# Designing a minibinder for a JmjC domain-containing protein

The target is a JmjC domain-containing protein: MTTGLFKHHIEEIRAKKHWWGRIEDIVGYDWNTMMYMIDTHPSKLYDWNREKNRLGCNEFHRRPSAPQIAKEIHQEMTEFFVDPAPKKFKYTKGAPQITNIAFVGFGQDSGSYPRHKDSMDVFLLQAIGDCKITVGYTEEPSNADETRILKVGDCVYLPRGTYHQLKPSVSRVTFSFGFESDPDTDPKNFI

The starting design is a 64-residue minibinder: SIDEEFLKLYVELSKKFAKARYKGLTPKLKKEIDELIAKMKKKFKDDEELMETINALAEKSKKF

Here is the predicted structure of the unmutated complex.
């Protein structure tokens, strides 16, 4: 159970600092289980990126075969980031939501993706294989950048706007949990 | 309308929650949140669905 996962790091989150962690509960997750999840995943929820040699399994936490720890992380992230909302109103844009994707990379050229930042807060959990990650706070690389190899069970929180680059060198699975919201919430954004 | 009135206060509260989450919960901000929630409870007390949301927000506010 990941009770208080984000609250334990509240000072880093408020300082817009990334933080590293470890979640041993994922250790032992294997390709057989991942392949079963892929085989049973709704086709409309796939995002295949041929140029990155990468499959994205959107909403993977909802699969019966998803590891329980992914469901727990989703719950913790929802509890921390997402405020209760009235059921009778629906957002027309900018809805606060958790966007979860299991990224599956095949082969050692599963792609360096260019250094970039996201408009979402992102939590990454390494589930299968190793993946090198560089984290920084400037558009161009700098000597202040932090580089690590995410081994199975390693995780990282990336505040929105944090520059990063993942460089997998083997077939791998990385679970991504993203919190997205429009900071300019306005009553006219409801129906 | 009642719905428009609620949404205005809800958006105001959401901005304060974001401030508490990302900037920190100062005594002044806590007082503002508590007062806004109390105002919403009084104003919408007869709307069961809205009160469910207001009560959930009140519980959330204790966790910042």
């Amino acid at each position: 159970m990941t009770t208080g996962l984000f609250k334990h790091h509240i000072e880093e989150i408020r300082a817009k600092k990334h933080w590293w962690g470890r979640i041993e509960d994922i250790v032992g997750y294997d390709w057989n289980t991942m392949m079963y999840m892929i085989d049973t995943h709704p086709s409309k929820l796939y995002d295949w990126n041929r140029e990155k040699n990468r499959l994205g399994c959107n909403e993977f936490h909802r699969r019966p075969s998803a590891p329980q720890i992914a469901k727990e992380i989703h719950q913790e992230m929802t509890e921390f980031f997402v405020d209760p909302a009235p059921k009778k109103f629906k957002y027309t844009k900018g809805a606060p939501q958790i966007t979860n994707i299991a990224f599956v990379g095949f082969g050692q050229d599963s792609g360096s993706y260019p250094r970039h930042k996201d408009s979402m807060d992102v939590f990454l959990l390494q589930a299968i294989g190793d993946c090198k990650i560089t984290v920084g706070y400037t558009e161009e690389p700098s000597n202040a950048d932090e580089t690590r190899i995410l081994k199975v069970g390693d995780c990282v929180y990336l505040p929105r706007g944090t520059y990063h680059q993942l460089k997998p060198s083997v077939s791998r699975v990385t679970f991504s949990f993203g919190f997205e919201s429009d900071p300019d919430t306005d009553p006219k954004n409801f129906i | 309308s009642i719905d428009e009135e609620f949404l205005k206060l809800y958006v105001e509260l959401s901005k304060k929650f974001a401030k508490a989450r990302y900037k920190g919960l100062t005594p002044k901000l806590k007082k503002e949140i508590d007062e806004l929630i109390a105002k919403m409870k009084k104003k919408f007390k007869d709307d069961e669905e809205l009160m469910e949301t207001i009560n959930a927000l009140a519980e959330k506010s204790k966790k910042f």

All structures here are computer models, and all effects on binding are predicted from them rather than measured.

## Helices 1 and 3 against the target loop

The first design changes serine 14 to lysine, phenylalanine 17 to lysine and leucine 50 to tryptophan. Ser14 grazes target Asp83, Phe17 rests against it, and Leu50 meets target Pro86 and Lys88. This is expected to be a much weaker binder. No reliable binding pose emerges; tryptophan may crowd the loop, but either lysine could also be responsible.

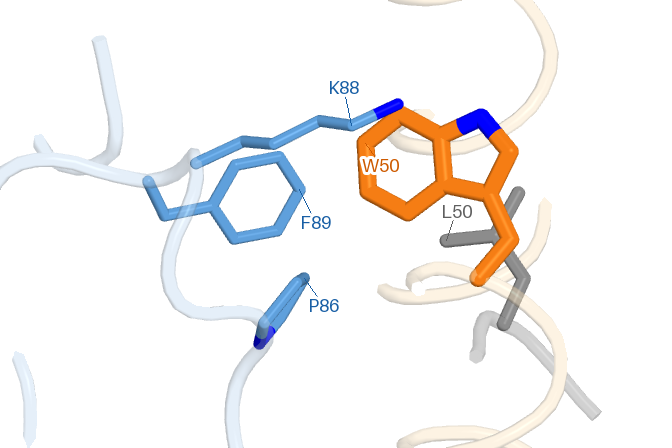
Leucine 50 to tryptophan near target Pro86, Lys88 and Phe89, with the old side chain gray, the new one orange and target residues blue. The close-ups each come from a single predicted structure, whose polar contacts are dashed; a bond that most other predictions lack is treated as absent in the text.

Again from the start, aspartate 3 changes to threonine, leucine 25 to tyrosine and leucine 50 to isoleucine. Asp3 forms a salt bridge with target Lys88 and touches Phe89, while Leu25 brushes target Arg14. The combination is predicted to be beneficial and becomes the working design. Thr3 keeps only Phe89, Ile50 keeps only Lys88, and Tyr25 remains peripheral. Binder Glu49 now reaches target Pro86, and binder Tyr22 lies against target Asp121. That salt bridge seems dispensable, though no one substitution can claim the gain.

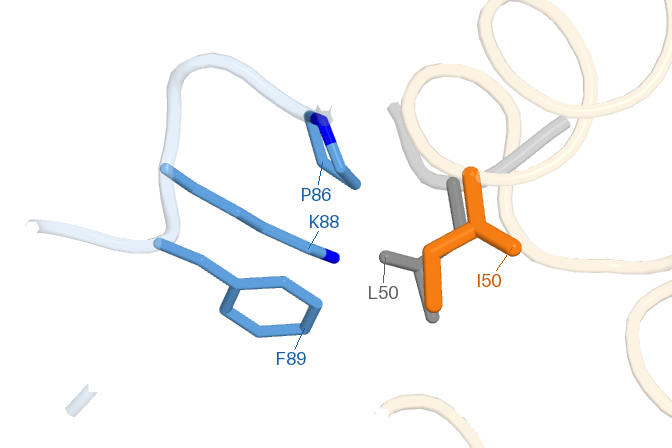
Leucine 50 to isoleucine beside target Pro86, Lys88 and Phe89.

Next come serine 14 to aspartate, at the edge of target Asp83, and alanine 56 to tyrosine, against target Pro84. A much weaker binder is expected, and the complex cannot be placed reliably. Repulsion between the aspartates or crowding of the proline could explain this.

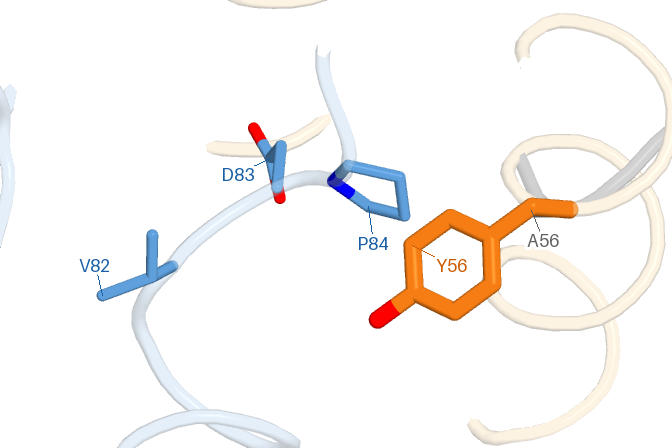
Alanine 56 to tyrosine, overlaid on the earlier pose, near target Val82, Asp83 and Pro84.

Arginine 21 to isoleucine is paired with lysine 63 to aspartate. Arg21 hydrogen-bonds to the target's Phe80 backbone, lies against Phe80 and Phe81, and forms a salt bridge with Asp83. Lys63 makes a backbone hydrogen bond to target Lys7. The pair is predicted to be strongly deleterious, leaving no dependable pose. Isoleucine cannot supply arginine's polar bonds, a plausible cause.

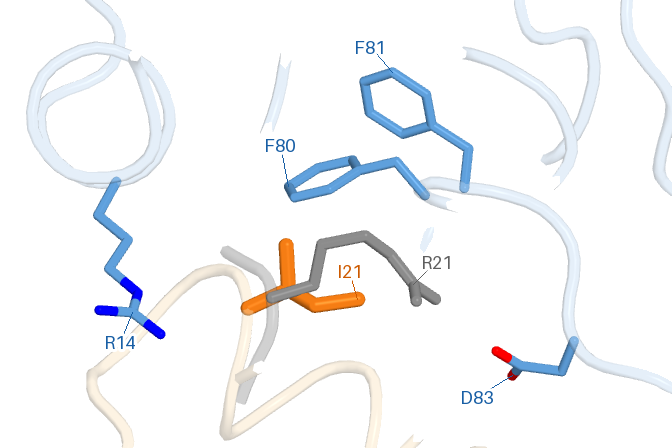
Arginine 21 to isoleucine, overlaid on the earlier pose, among target Arg14, Phe80, Phe81 and Asp83.

Another design takes leucine 7 to tyrosine and isoleucine 50 to glutamine. Leu7 touches target Phe89 and Phe190, and Ile50 touches target Lys88. It is expected to be a weaker binder. Tyr7 retains only Phe89, Gln50 finds no steady partner, and binder Thr3 and Phe6 lose target Phe89. The greasy patch probably prefers aliphatic side chains at these positions.

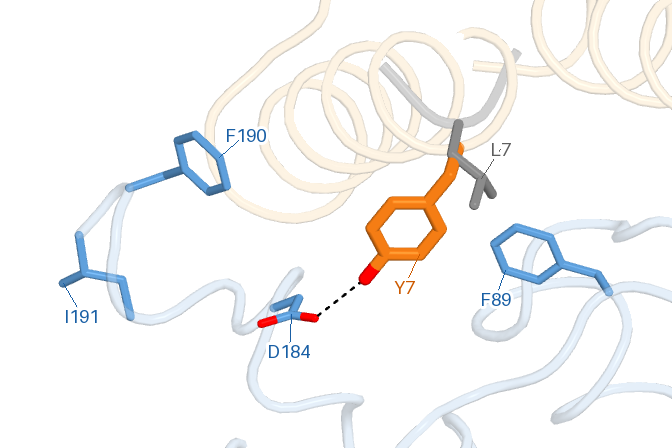
Leucine 7 to tyrosine near target Phe89, Phe190 and Ile191.

Phenylalanine 17 to leucine, arginine 21 to tyrosine and leucine 57 to valine alter contacts with target Asp83, the Phe80–Phe81 pair and Pro84. Together they are predicted to be highly deleterious. The pose becomes uncertain, perhaps because two side chains shrink while the Arg21 salt bridge disappears.

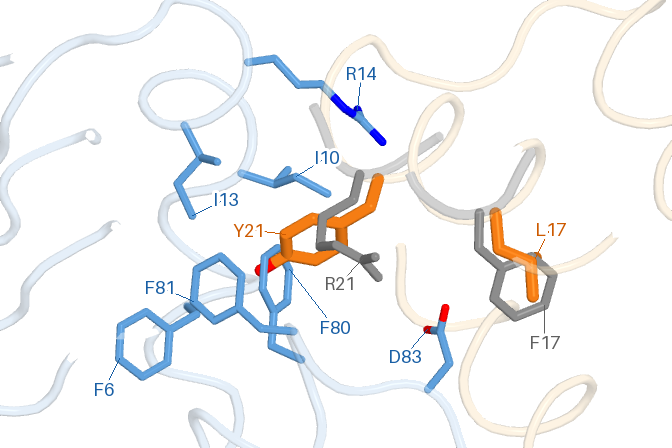
Arginine 21 to tyrosine and phenylalanine 17 to leucine, overlaid on the earlier pose, near target Phe80, Phe81 and Asp83.

Threonine 3 to isoleucine accompanies tyrosine 10 to phenylalanine. Thr3 touches target Phe89; Tyr10 contacts target Pro84, Ala85 and Phe190 and hydrogen-bonds to the Pro84 backbone. The result is expected to be a far weaker binder. Ile3 shifts to Lys88, and Phe10 trades Phe190 for Phe89 and loses the hydrogen bond. The tyrosine hydroxyl may help hold the loop in register.

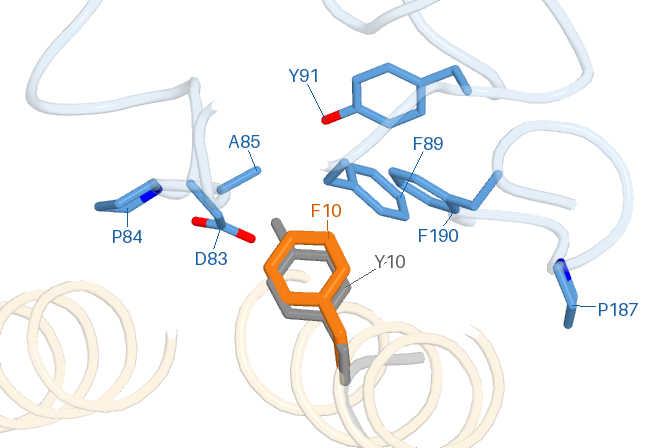
Tyrosine 10 to phenylalanine among target Pro84, Ala85, Phe89 and Phe190.

## The end of helix 1 and other interface positions

Here arginine 21 changes to lysine, tyrosine 22 to leucine and leucine 57 to isoleucine. Arg21 bridges target Phe80 and Asp83, and Leu57 meets target Pro84. Tyr22 contacts target Ile13, Phe81 and Asp121, hydrogen-bonding to the last. The set is predicted to be severely deleterious, with no convincing pose. Lysine keeps the charge but lacks arginine's broad bonding group, and leucine lacks a hydroxyl; either loss could matter.

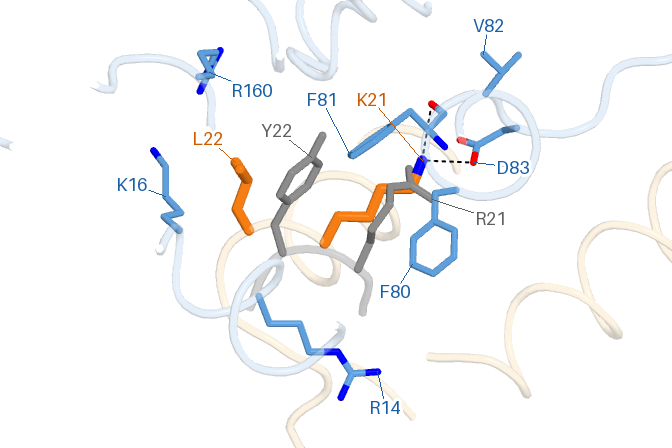
Arginine 21 to lysine and tyrosine 22 to leucine near target Phe80, Phe81, Asp83 and Arg160.

The next substitutions are phenylalanine 17 to lysine, alanine 18 to tyrosine and aspartate 47 to asparagine. Phe17 lies against target Asp83, Ala18 skims target Pro183, and Asp47 pairs with target Lys88. A far weaker binder is expected. The model finds no settled arrangement, possibly reflecting a lost ring, added bulk or the missing salt bridge.

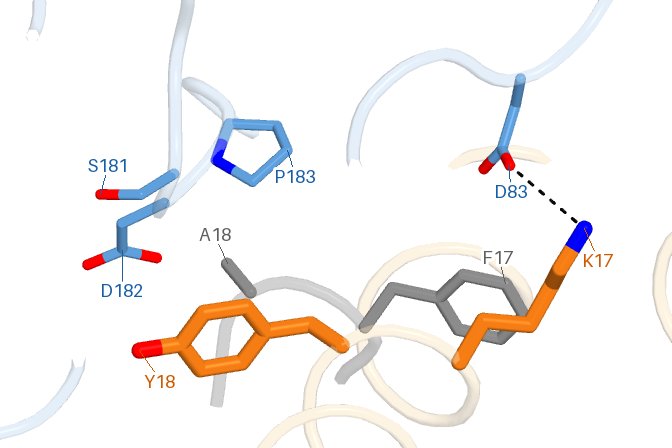
Alanine 18 to tyrosine and phenylalanine 17 to lysine beside target Asp83, Asp182 and Pro183.

Tyrosine 22 to arginine replaces the ring contacting target Ile13, Phe81 and Asp121, while aspartate 34 to lysine changes a helix 2 residue with no steady target contact. This is predicted to be strongly deleterious, and no trustworthy pose remains. Arginine could pair with Asp121, but may fit the hydrophobic neighbors poorly.

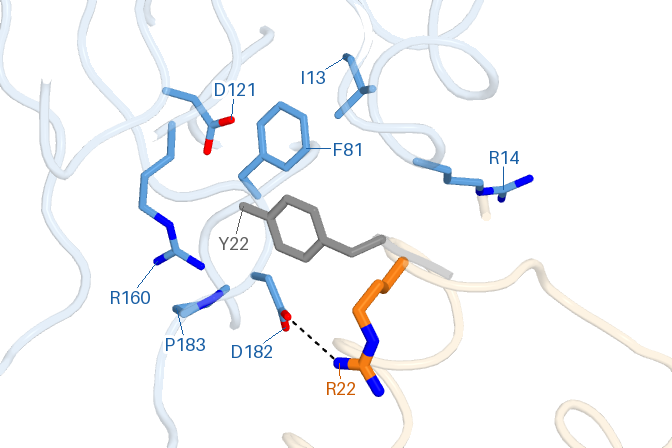
Tyrosine 22 to arginine near target Ile13, Phe81, Asp121 and Arg160.

On helix 3, threonine 53 changes to valine and alanine 56 to glutamate. Thr53 spans target Pro84, Ala85 and Pro86, and Ala56 touches Pro84. The design is expected to be a much weaker binder. Both positions keep their partners, but binder Tyr10, Val11 and Glu49 lose target Phe190, Pro187 and Lys87, respectively. The binder may have shifted slightly.

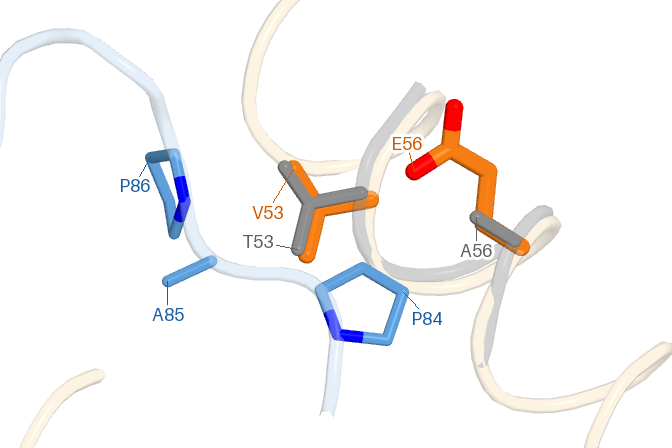
Threonine 53 to valine and alanine 56 to glutamate against target Pro84, Ala85 and Pro86.

Phenylalanine 6 to leucine and phenylalanine 17 to methionine replace rings touching target Pro86 and Phe89, and target Asp83, respectively. The prediction is strongly deleterious. Leu6 keeps both partners, but Met17 scarcely reaches Asp83. Binder Tyr10 gains contacts while binder Thr3, Ala20 and Tyr22 lose some, suggesting that the rings help seat helix 1.

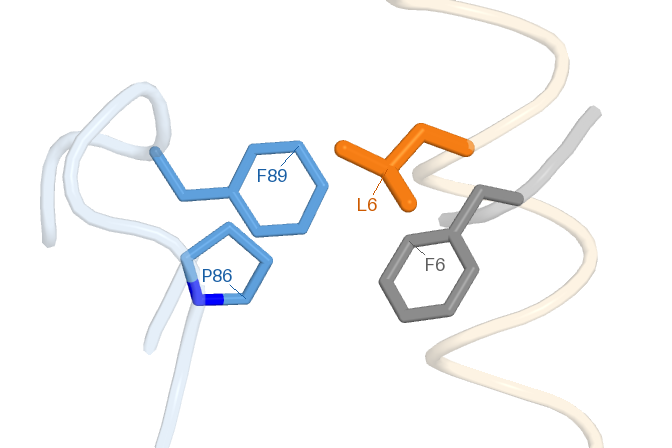
Phenylalanine 6 to leucine beside target Pro86 and Phe89.

## Around target Asp83 and the interface rim

Serine 14 to threonine and tyrosine 25 to phenylalanine change residues that only graze target Asp83 and Arg14, respectively. This design is expected to be a stronger binder and becomes the working design. Thr14 now rests against Asp83, while Phe25 stays marginal. Threonine's extra methyl may fill a small gap without adding charge, although its effect is not isolated.

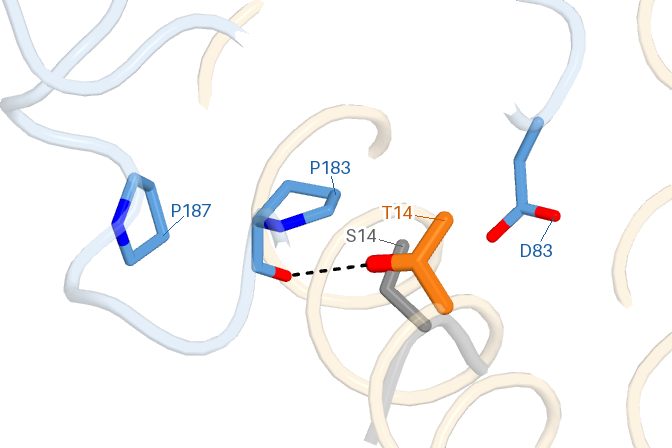
Serine 14 to threonine near target Asp83, Pro183 and Pro187.

Alanine 18, now without a steady partner, changes to serine, and arginine 21, bonded to target Phe80 and Asp83, changes to leucine. The pair is predicted to be highly deleterious. Ser18 brushes target Asp182. Leu21 touches Phe80 and makes a backbone hydrogen bond to target Arg14, but arginine's polar bonds vanish. Binder Tyr22 also loses hydrogen bonds to target Asp121 and Arg160, so Arg21 may help position its neighbor.

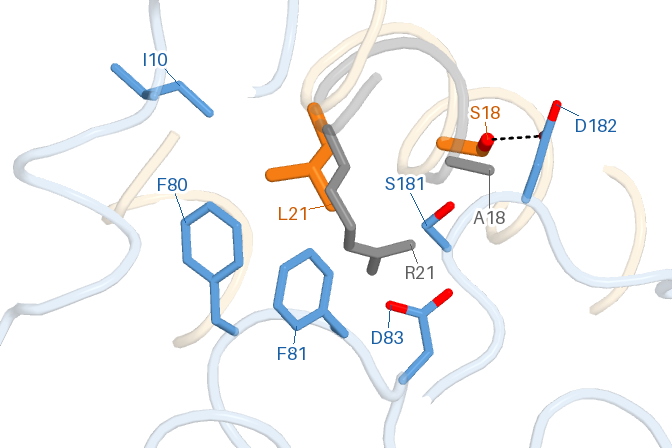
Arginine 21 to leucine and alanine 18 to serine near target Phe80, Phe81, Asp83 and Asp182.

Valine 11 to isoleucine comes with glutamate 49 to tyrosine. Val11 touches target Pro187; Glu49 contacts target Lys87 and Lys88 and hydrogen-bonds to their backbone. A much weaker binder is expected. Ile11 keeps Pro187 and Tyr49 keeps the hydrogen bonds, but binder Asp47 and Ile50 lose Lys88, and binder Tyr10 loses target Phe190. Negative charge probably suits these lysines better than a ring.

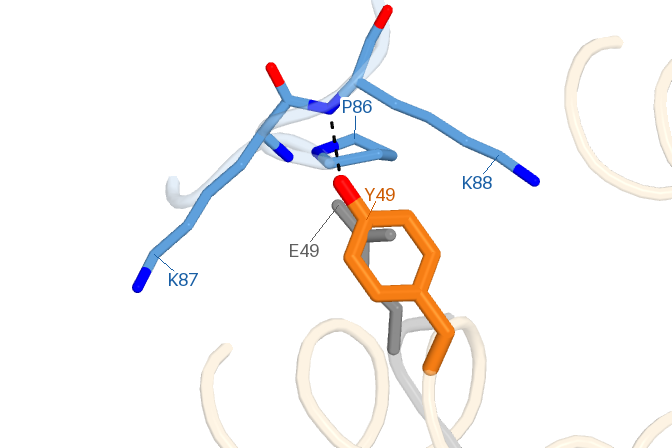
Glutamate 49 to tyrosine beside target Pro86, Lys87 and Lys88.

Alanine 18 to leucine enlarges a residue lacking steady target contact, and leucine 57 to tyrosine enlarges one against target Pro84. This is predicted to be severely deleterious. No reliable pose is found, and crowding at either site is possible.

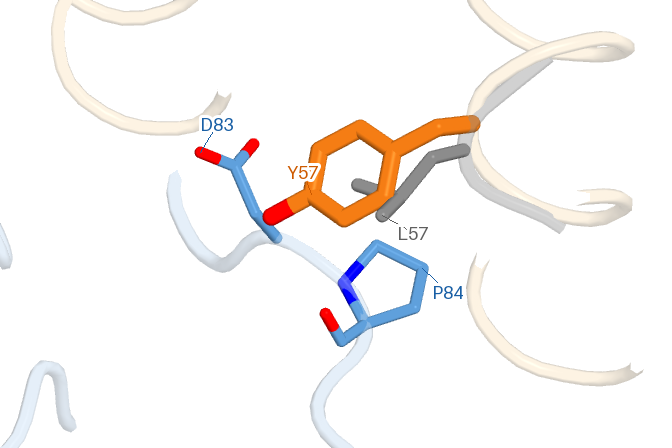
Leucine 57 to tyrosine, overlaid on the earlier pose, near target Asp83 and Pro84.

Threonine 14 to arginine and lysine 15 to tryptophan replace residues touching target Asp83 and Asp184, respectively. The design is expected to be a far weaker binder. Arg14 of the binder forms salt bridges with target Asp83 and Glu180, and Trp15 covers target Thr185, Asp186 and Pro187. However, binder Arg21 loses packing against target Phe80, and binder Tyr22 loses target Asp121. The new contacts seem to come at the expense of more valuable ones.

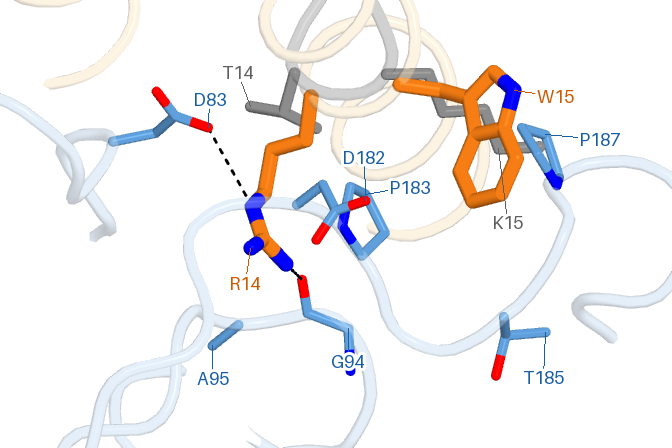
Threonine 14 to arginine and lysine 15 to tryptophan near target Asp83, Pro183, Thr185 and Pro187.

## The whole interface

The best design carries Thr3, Thr14, Phe25 and Ile50. Its interface is modelled with confidence, and it is expected to be a much stronger binder than the start: SITEEFLKLYVELTKKFAKARYKGFTPKLKKEIDELIAKMKKKFKDDEEIMETINALAEKSKKF

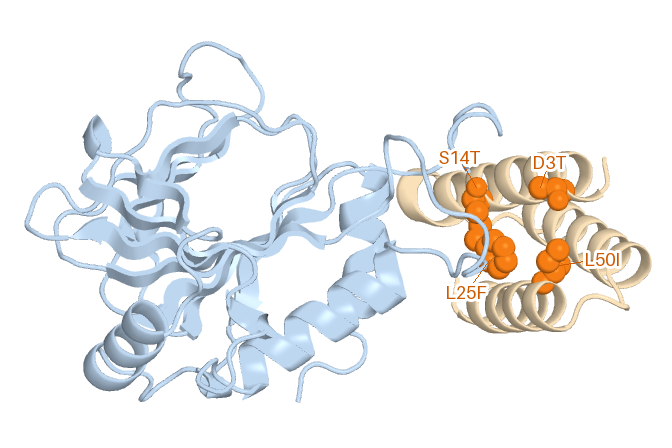
The final complex, with the target pale blue, the binder pale orange and side chains that differ from the start as orange spheres.

Because substitutions always came in groups, preferences at single positions are inferences. The predictions favor a binder that holds the target's Asp83–Phe89 loop between helices 1 and 3. On helix 1, they favor Arg21 for target Phe80 and Asp83, and tyrosines at 10 and 22, which combine packing with hydrogen bonds to the target's Pro84 backbone and Asp121. Phenylalanine suits positions 6 and 17, leucine suits 7, and a small, neutral threonine suits 14.

On the other side, they favor acidic binder residues 47 and 49 near target Lys87 and Lys88, a medium aliphatic side chain at 50, and Thr53, Ala56 and Leu57 around target Pro84. They argue against bulky groups at binder positions 18, 50, 56 and 57, charge at 14, and new contacts that unseat Arg21 or Tyr22.